# Designing a nanobody against MJ0448

The target is the uncharacterized protein MJ0448 from Methanocaldococcus jannaschii.

Target sequence: MIKILVDNTAYKKFFAQHGFSALIEINNKRILFDAGQNSITLRENLRLFNEKEGFDYIVLSHGHYDHCDGLKYVIENDLINGKVIAHKDAFLDKYAGNRYIGIDEEIKEYLLKKADLEIIEEPYKIDKDIIVSGYVPREYEYEMEEFQCIKDGKRVKDEVNDDMFLIAKGILITGCSHSGIINVVEYGKKLSEIKGVLGGFHLVGVSDNYLNRIVDYFKSQDFWIMPMHCTGFKALTKLSQLNNFVYGHVGKIIGI

Starting nanobody, numbered sequentially along the chain: QVQLVESGGGMVQPGGSLRLSCAASGFTFSDYAMSWVRRAPGKGPEWVSTISYSGGSTSYADSVKGRFTISRDNAKNTLYLQMNSLKPEDTALYYCARDEVYFESGFDYWGQGTQVTVSS

Modelled complex:
């Protein structure tokens, strides 16, 4: 079972916020994939789902505040029962222009010093049905927002090498797809059969030519798509016309 | 030791067909995506086709779509390329390459290649 906990769109009683989080419950494991932007939204949406138990795994799709800073709630309430899985670059100081967009410093310090942190670069199996991608190869052309990070004391381009996804019984879950959604899906196919793709496709602000290519790509696929979060309104209006489109929002439950 | 050995090349007339094979050893073949890459005389490497580690997904360069088919047999540790409707422009040394997900270039091991010559 997959529950959408944080997204830019919410159904009825749930709270919307810019960010992403999903709860995966499978094989007696509770996995939190991203945590959204803040404690209040994550807490209230968990309460509305009547979810009170901690998490056996936490997976960080990448080191941006709108995916990680809801961990403040998780940490303060002692809800981490096992491992936190991330790429090493998730903990870099990250910027969009002059604005800091990385993980909150107190959260970063906790994760690096006190959590049971599993740093990965290669595919990581939680069990036979659950795979975390690790680094996503950039084999297909894609458009990416310009980000920066601090490496060795210097401000450099951030390629977001920490962008990762999770597959649970053929359902691919992505945070923002900063490696390019075609790269995410094509790499996911190398790791598992794909039945559906959900999360942020990061198509806000892309060129019309690139957007048309993405629409054509998904039109030819035999799995459903649930684009959310950073996908963007223009992209959603085009993708929603595909036969394999599913509307996503906070409060959505996906059976697996 | 990783080894990739290509075979099945040769001389063929335009419009003909060839099937290339690549025998893999020294690694768990079914853990890796595999590619065909070719090098025409006086030119750099050109990606031809890729197949996922399970064989469930394939992709092709525009120049070969509809004419070439990549396949694999994981039980036999063998990669294949069926080449139909061959053109003189397909003349090249064809390499089997292991697709390394971790590297930006995508390939970490190459065979010695098998020559395909298409001439009237």
């Amino acid at each position: 079972m997959i529950k959408i906990l944080v997204d830019n769109t919410a159904y009825k009683k749930f709270f919307a916020q810019h960010g992403f989080s999903a709860l995966i419950e499978i094989n007696n494991k509770r996995i939190l994939f991203d945590a959204g932007q803040n404690s209040i939204t994550l807490r209230e949406n968990l309460r509305l789902f009547n979810e009170k138990e901690g998490f056996d795994y936490i997976v960080l799709s990448h080191g941006h505040y709108d995916h990680c800073d809801g961990l403040k709630y998780v940490i303060e309430n002692d809800l981490i029962n096992g491992k936190v899985i991330a790429h090493k670059d998730a903990f870099l100081d990250k910027y969009a222009g002059n604005r800091y967009i990385g993980i909150d410093e107190e959260i970063k310090e906790y994760l690096l010093k006190k959590a049971d942190l599993e740093i990965i670069e290669e595919p990581y199996k939680i069990d036979k049905d659950i795979i975390v991608s690790g680094y996503v190869p950039r084999e297909y052309e894609y458009e990416m927002e310009e980000f920066q990070c601090i490496k060795d004391g210097k401000r450099v381009k951030d390629e977001v090498n920490d962008d990762m996804f999770l597959i649970a019984k053929g359902i691919l879950i992505t945070g923002c797809s900063h490696s390019g959604i075609i790269n995410v899906v094509e790499y996911g196919k190398k790791l598992s059969e794909i039945k559906g793709v959900l999360g942020g496709f990061h198509l806000v602000g892309v060129s019309d030519n690139y957007l048309n290519r993405i629409v054509d790509y998904f039109k030819s696929q035999d799995f459903w798509i649930m684009p959310m979060h950073c996908t963007g309104f223009k992209a959603l209006t085009k993708l929603s016309q595909l036969n394999n489109f599913v509307y996503g929002h906070v409060g959505k439950i996906i059976g697996i | 030791q990783v080894q990739l050995v290509e075979s099945g090349g040769g001389m063929v007339q335009p419009g003909g067909s060839l099937r290339l094979s690549c025998a893999a050893s020294g690694f768990t073949f079914s853990d890796y995506a595999m590619s065909w890459v070719r090098r025409a005389p006086g030119k750099g490497p050109e990606w031809v086709s890729t197949i996922s580690y399970s064989g469930g997904s394939t992709s092709y360069a525009d120049s070969v779509k509809g004419r070439f088919t990549i396949s694999r047999d994981n039980a036999k540790n063998t990669l294949y390329l069926q080449m139909n409707s061959l053109k003189p422009e397909d003349t090249a040394l064809y390499y089997c390459a292991r697709d390394e997900v971790y590297f930006e270039s995508g390939f970490d091991y190459w065979g010695q290649g098998t020559q395909v010559t298409v001439s009237s």

Every structure and every verdict on binding here comes from computer prediction, and none from measurement.

## Across the CDR loops

Does replacing the binder's Tyr53 (CDR2) and Tyr102 (CDR3), both with Trp, improve predicted binding? The starting design has no reliable placement on the target, so neither tyrosine has known partners.

No, the variant fares just as poorly. Larger rings alone do not establish a pose, and the starting sequence remains the working design.

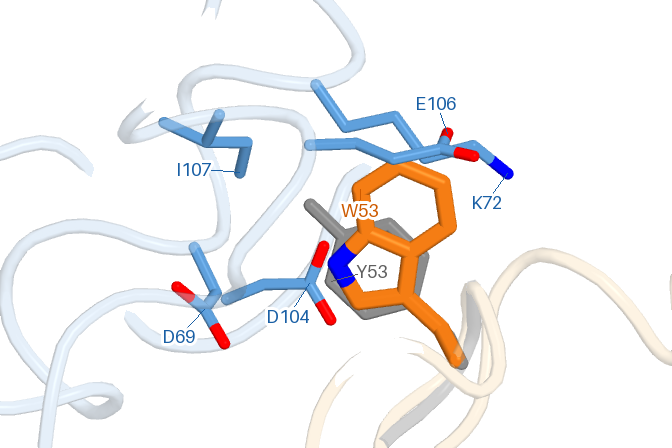
Tyr53 to Trp, with the old binder laid onto the new pose, shows the old side chain in gray, the new in orange, and target Asp69, Lys72, Asp104, Glu106 and Ile107 in blue. In every panel, a dashed line is a polar contact in that particular model; the text follows the consensus of the predictions, so the two can differ.

What would you predict for target engagement after Glu100 to Asp and Val101 to Ile, two replacements in the binder's CDR3 at positions with no established contacts?

Probably no change. Both keep the original chemistry while adjusting size, the pose stays uncertain, and neither is kept.

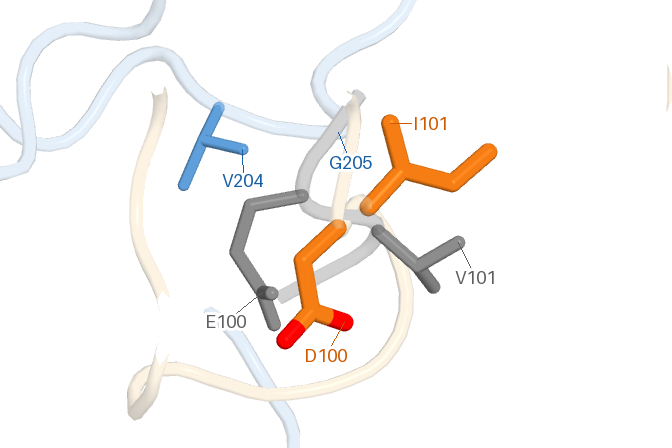
Val101 to Ile and Glu100 to Asp appear with target Val204 and Gly205, the old binder overlaid on the new pose.

Is the nanobody predicted to be a stronger or a weaker binder with Thr28 to Glu in CDR1, where the threonine has no assignable partner?

Neither, it is predicted to be equally poor. An added negative charge here is not enough to settle the binder on the target, and it is dropped.

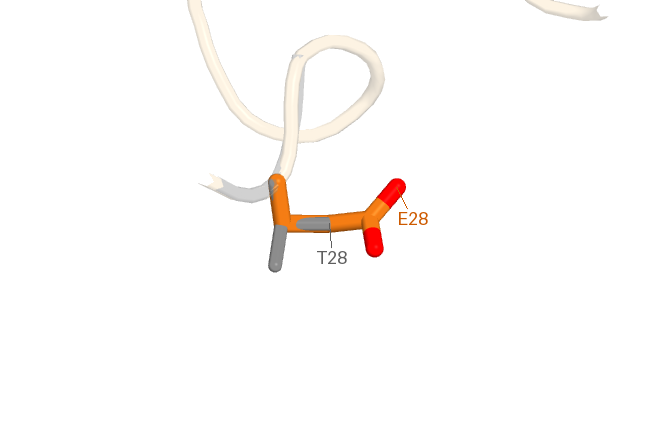
Thr28 to Glu is shown with the old binder overlaid on the new pose and no target residue near enough to draw.

Do Ala33 to Arg in CDR1, with Thr50 to Val and Tyr53 to Trp in CDR2, make this still unplaced nanobody a better binder?

Yes, a far better one by prediction, and it becomes the working design. Binder Arg33 lies against target Tyr65 and hydrogen-bonds to the backbone of target Tyr100. Binder Trp53 settles among target Asp69, Lys72, Asp104, Glu106 and Ile107, while binder Val50 only grazes target Arg99 and Tyr100.

A broad indole ring can cover both an isoleucine and the carbon stems of charged side chains, which may suit this patch. Yet Trp53 did not rescue the design in the first step, so the gain belongs to the combination.

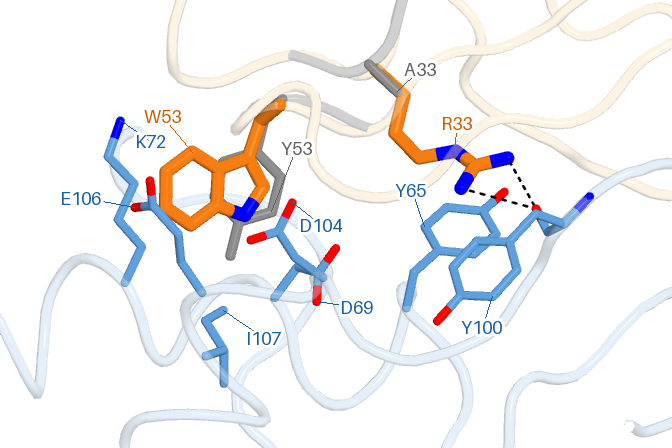
Tyr53 to Trp and Ala33 to Arg appear with target Tyr65, Asp69, Lys72, Tyr100, Asp104, Glu106 and Ile107, the old binder overlaid on the new pose.

## CDR3 position 102 and the wider interface

Would you call Ser54 to Arg with Tyr102 to Phe a gain, a loss or neutral for binding? Binder Ser54, in CDR2, hydrogen-bonds to target Asp104 through both backbone and side chain, and touches target Glu106. Binder Tyr102 makes a backbone hydrogen bond to target Tyr65 and rests against target Tyr65, Ala96, Ile101 and Phe147.

A large predicted loss, and both are discarded. No dependable pose remains. Arginine may be too bulky for the serine's close fit, and phenylalanine lacks the tyrosine hydroxyl, but this step cannot separate the two effects.

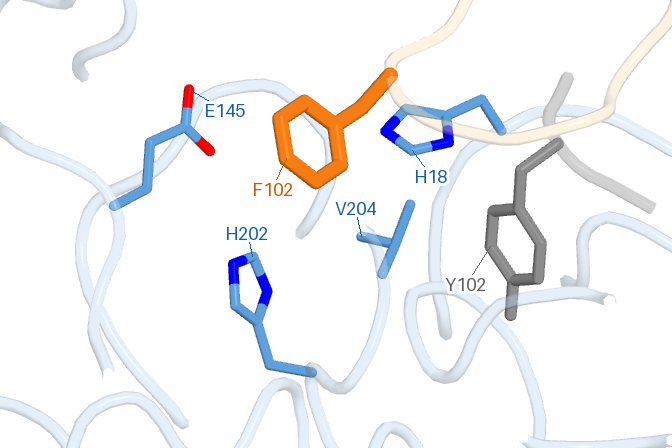
Tyr102 to Phe appears with target His18, Glu145, His202 and Val204, the old binder overlaid on the new pose.

Does Ser30 to Asp with Tyr102 to Trp represent an improvement? Binder Ser30, in CDR1, holds target Lys72 by backbone and side-chain hydrogen bonds, and binder Tyr102 sits in the pocket just described.

No, predicted binding is about the same, and the working design stands. Binder Asp30 keeps the backbone bond and forms a salt bridge with target Lys72, while binder Trp102 hydrogen-bonds to target Glu145. These links replace existing hydrogen bonds, which may be why little is gained.

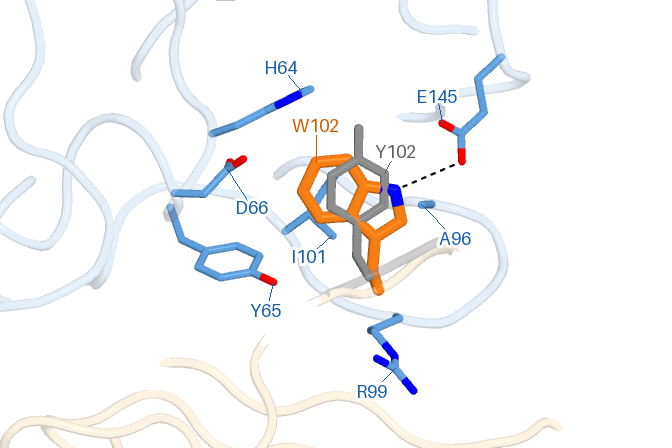
Tyr102 to Trp is shown among target His64, Tyr65, Asp66, Ala96, Arg99, Ile101 and Glu145.

What happens to engagement if Tyr102 to Trp, in that same pocket, is paired with Lys65 to Glu? The binder's Lys65 is a framework residue near the similarly charged target Arg155.

Probably no change, according to the prediction, and the pair is set aside. Binder Glu65 has no steady partner, and binder Trp102 again reaches target Glu145. Binder Tyr60 and Glu100 gain hydrogen bonds to target Asn98 and Gln17, respectively. However, binder Ser30 loses a hydrogen bond to target Lys72, and binder Ser52 its packing against target Asp104, so the shifts may cancel.

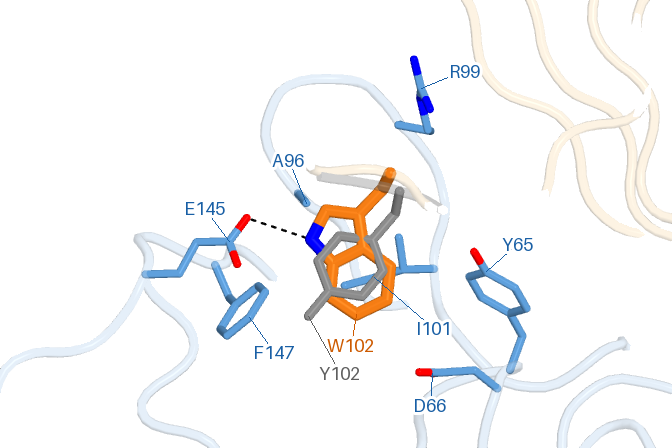
Tyr102 to Trp is shown among target Tyr65, Asp66, Ala96, Arg99, Ile101, Glu145 and Phe147.

Which better describes Tyr102 to Trp alone, replacing the ring beside target Tyr65, Ala96, Ile101 and Phe147: a stronger binder or a weaker one?

A slightly stronger one, as modelled, and the replacement joins the working design. The tryptophan gives up the backbone bond to target Tyr65 but keeps the old packing partners, extends to target Asp66 and Arg99, and hydrogen-bonds to target Glu145. Its larger ring probably fills the pocket better while offering an NH donor. The benefit is small enough that it did not show in either of the two preceding pairs.

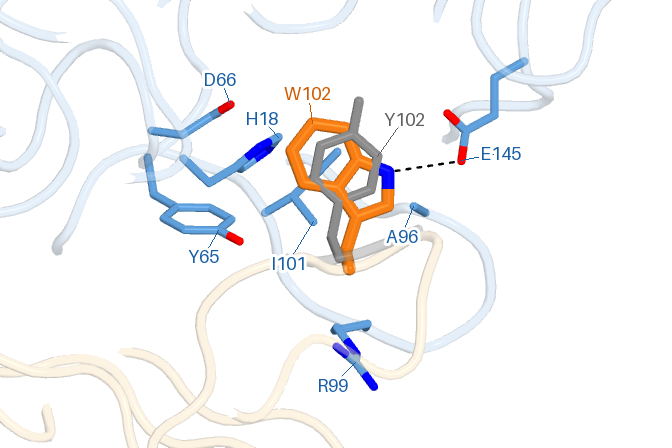
Tyr102 to Trp is shown among target His18, Tyr65, Asp66, Ala96, Arg99, Ile101 and Glu145.

Do Tyr32 to Gln, Arg33 to Val, Gly56 to Arg, Asp99 to Gln and Trp102 to Asp make a better binder? In CDR1, Tyr32 leans on target Ile40, and Arg33 engages target Tyr65 and Tyr100. In CDR2, Gly56 brushes target Glu105. In CDR3, Asp99 forms a salt bridge with target Arg99, and Trp102 fills its pocket.

No, the prediction is far worse, and the set is rejected. The binder has no trustworthy placement. Removing a salt bridge, the arginine's hydrogen bond and a large aromatic surface together is a plausible cause, though no single replacement can be blamed.

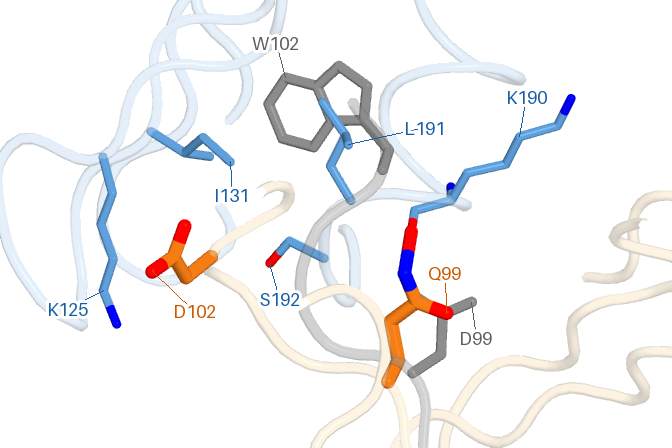
Trp102 to Asp and Asp99 to Gln appear with target Lys125, Ile131, Lys190, Leu191 and Ser192, the old binder overlaid on the new pose.

## Around target His18, Lys72 and Asp104

Is the combination of Ser30 to Asp, Val50 to Thr, Lys65 to Glu, Val101 to Thr and Phe103 to Tyr a gain, a loss or neutral? Binder Ser30 bonds to target Lys72, binder Val50 skims target Arg99 and Tyr100, and binder Lys65 lies near target Arg155. In CDR3, Val101 and Phe103 both press on target His18, and Phe103 also meets target Val204.

A slight predicted gain, and all five are carried forward. Binder Thr101 and Tyr103 keep their predecessors' contacts, and each adds a hydrogen bond to target His18. Binder Asp30 forms its salt bridge with target Lys72. Binder Thr50 and Glu65 make only glancing contact, and binder Ser59 loses a hydrogen bond to the backbone of target Asn98. Adding polar partners while preserving shape may explain the modest benefit.

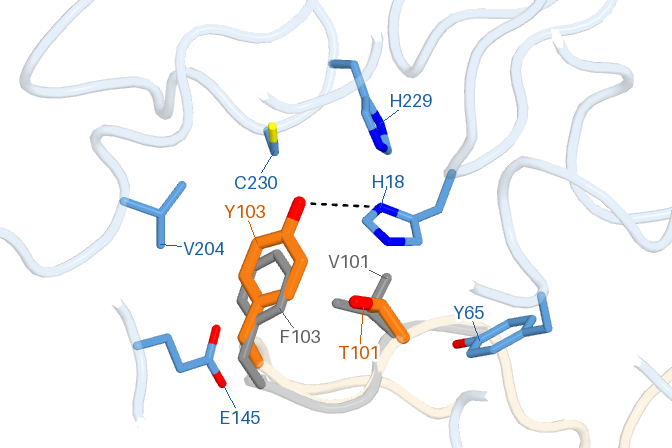
Phe103 to Tyr and Val101 to Thr are shown with target His18, Tyr65, Glu145, Val204, His229 and Cys230.

Do Asp30 to Trp, Ser52 to Lys, Trp53 to His and Ser59 to Tyr improve binding? Binder Asp30 pairs with target Lys72. In CDR2, Ser52 hydrogen-bonds to target Asp104, Trp53 covers the patch around target Ile107, and Ser59 touches target Arg99 and Tyr100, bonding to the latter's backbone.

No, this is a large predicted regression, and the working design is unchanged. The pose becomes unreliable. Three small polar residues grow bulky while the tryptophan shrinks, so crowding and lost packing could both contribute.

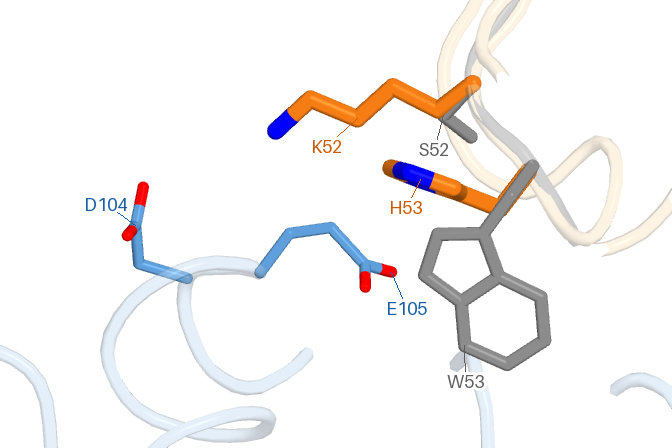
Trp53 to His and Ser52 to Lys appear with target Asp104 and Glu105, the old binder overlaid on the new pose.

How should engagement respond to Asp30 to Ser, Thr50 to Asp and Glu65 to Lys? Binder Asp30 has its salt bridge to target Lys72, while binder Thr50 and Glu65 just reach target Arg99 and Asn98, respectively.

Little or no change is predicted, and the replacements are not kept. Binder Asp50 gains a salt bridge with target Arg99, but binder Ser30 holds target Lys72 by its backbone alone. Binder Lys65 is back near target Arg155, and binder Ser59 loses its packing against target Tyr100. One salt bridge seems to have been traded for another.

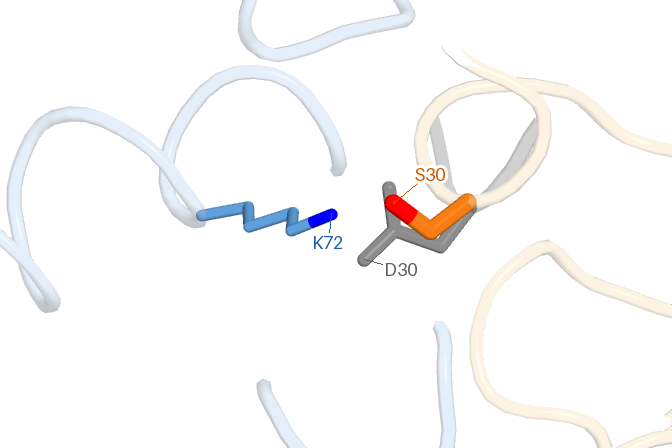
Asp30 to Ser is shown beside target Lys72.

## CDR1 and the edges of the interface

Do Thr28 to Glu, Thr50 to Val, Thr58 to Phe, Glu65 to Tyr and Tyr103 to His give a stronger binder or a weaker one? The first four binder residues lightly touch target Ile40, Arg99, Tyr100 and Asn98, respectively. Binder Tyr103 hydrogen-bonds to target His18 and lies against it and target Val204.

A far stronger one by prediction, and it becomes the working design. Binder Glu28 rests on target Ile40 and forms a salt bridge with target Arg43. Nearby, binder Asp31 exchanges packing on target Ile40 for contact with target Asn38 and hydrogen bonds to target Ser39. Binder Val50 now sits against target Arg99.

The binder's Phe58 and His103 make only slight contact, and its Tyr65 has no steady partner. Binder Ser59 loses packing against target Arg99, and binder Tyr60 its backbone bond to target Asn98. A better-seated CDR1 is a plausible source of the gain, but nothing isolates it, and Glu28 alone did not help the starting design.

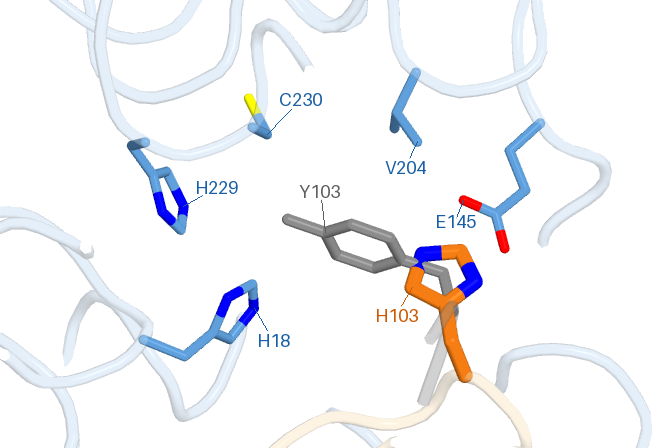
Tyr103 to His is shown with target His18, Glu145, Val204, His229 and Cys230.

Do Tyr32 to His and Phe58 to Tyr make this a better binder? Binder Tyr32 now only brushes target Gln17, Asn38 and Ile40, and Phe58, in CDR2, grazes target Tyr100.

No, a worse one is predicted, and both are dropped. Binder His32 keeps only a faint contact with target Asn38, and binder Tyr58 still skims target Tyr100. Target Arg99 loses its packing with binder Val50 and its hydrogen bond to the backbone of binder Thr101. The original rings may help position the loops despite touching the target so little.

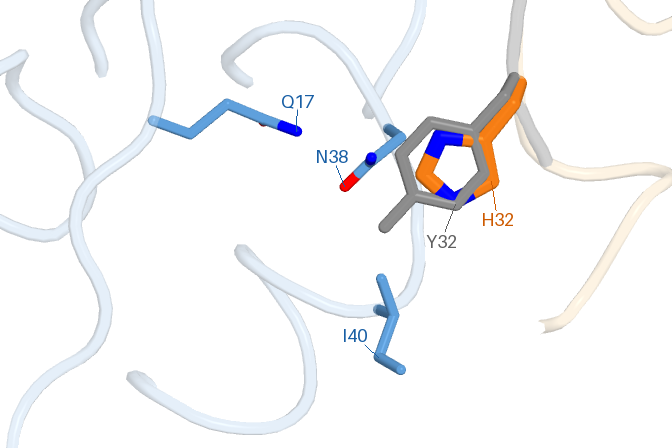
Tyr32 to His is shown with target Gln17, Asn38 and Ile40.

## The whole interface

The best design overall comes from the step that combined Glu28, Val50, Phe58, Tyr65 and His103 in the binder, and it retains Asp30, Arg33, Trp53, Thr101 and Trp102 from earlier steps. It has a confidently modelled interface and is predicted to bind far better than the start.

Final sequence: QVQLVESGGGMVQPGGSLRLSCAASGFEFDDYRMSWVRRAPGKGPEWVSVISWSGGSFSYADSVYGRFTISRDNAKNTLYLQMNSLKPEDTALYYCARDETWHESGFDYWGQGTQVTVSS

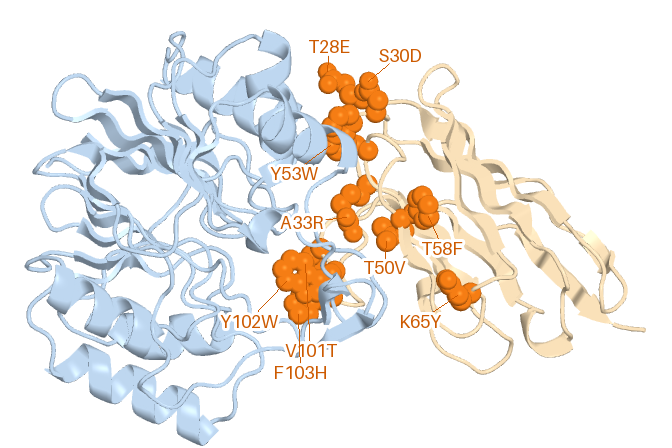
The final complex shows the target in pale blue and the binder in pale orange, with side chains that differ from the start as orange spheres.

In CDR1, the predictions favor acidic side chains facing the target's positive charges: Glu28 toward target Arg43, and Asp30 and Asp31 toward target Lys72, although serine also serves at position 30. They also favor a long hydrogen-bond donor, binder Arg33, reaching the backbone of target Tyr100.

In CDR2, they favor a broad Trp53 among small polar residues, with Ser52 and Ser54 bonding to target Asp104, and Ser57 and Ser59 lying along target Tyr100. Binder Val50 and framework Trp47 offer nonpolar surface to target Arg99.

In CDR3, they favor an acidic Asp99 paired with target Arg99, polar Glu100 and Thr101 engaging target His18, and a large aromatic at 102, where tryptophan slightly outdoes tyrosine.

Binder positions 50, 65 and 103 accept several side chains. The changes to avoid, all judged in combinations, are bulky replacements for the CDR2 serines, removal of the binder's Arg33, Trp53, Asp99 or aromatic ring at 102, and the pairing of binder His32 with Tyr58.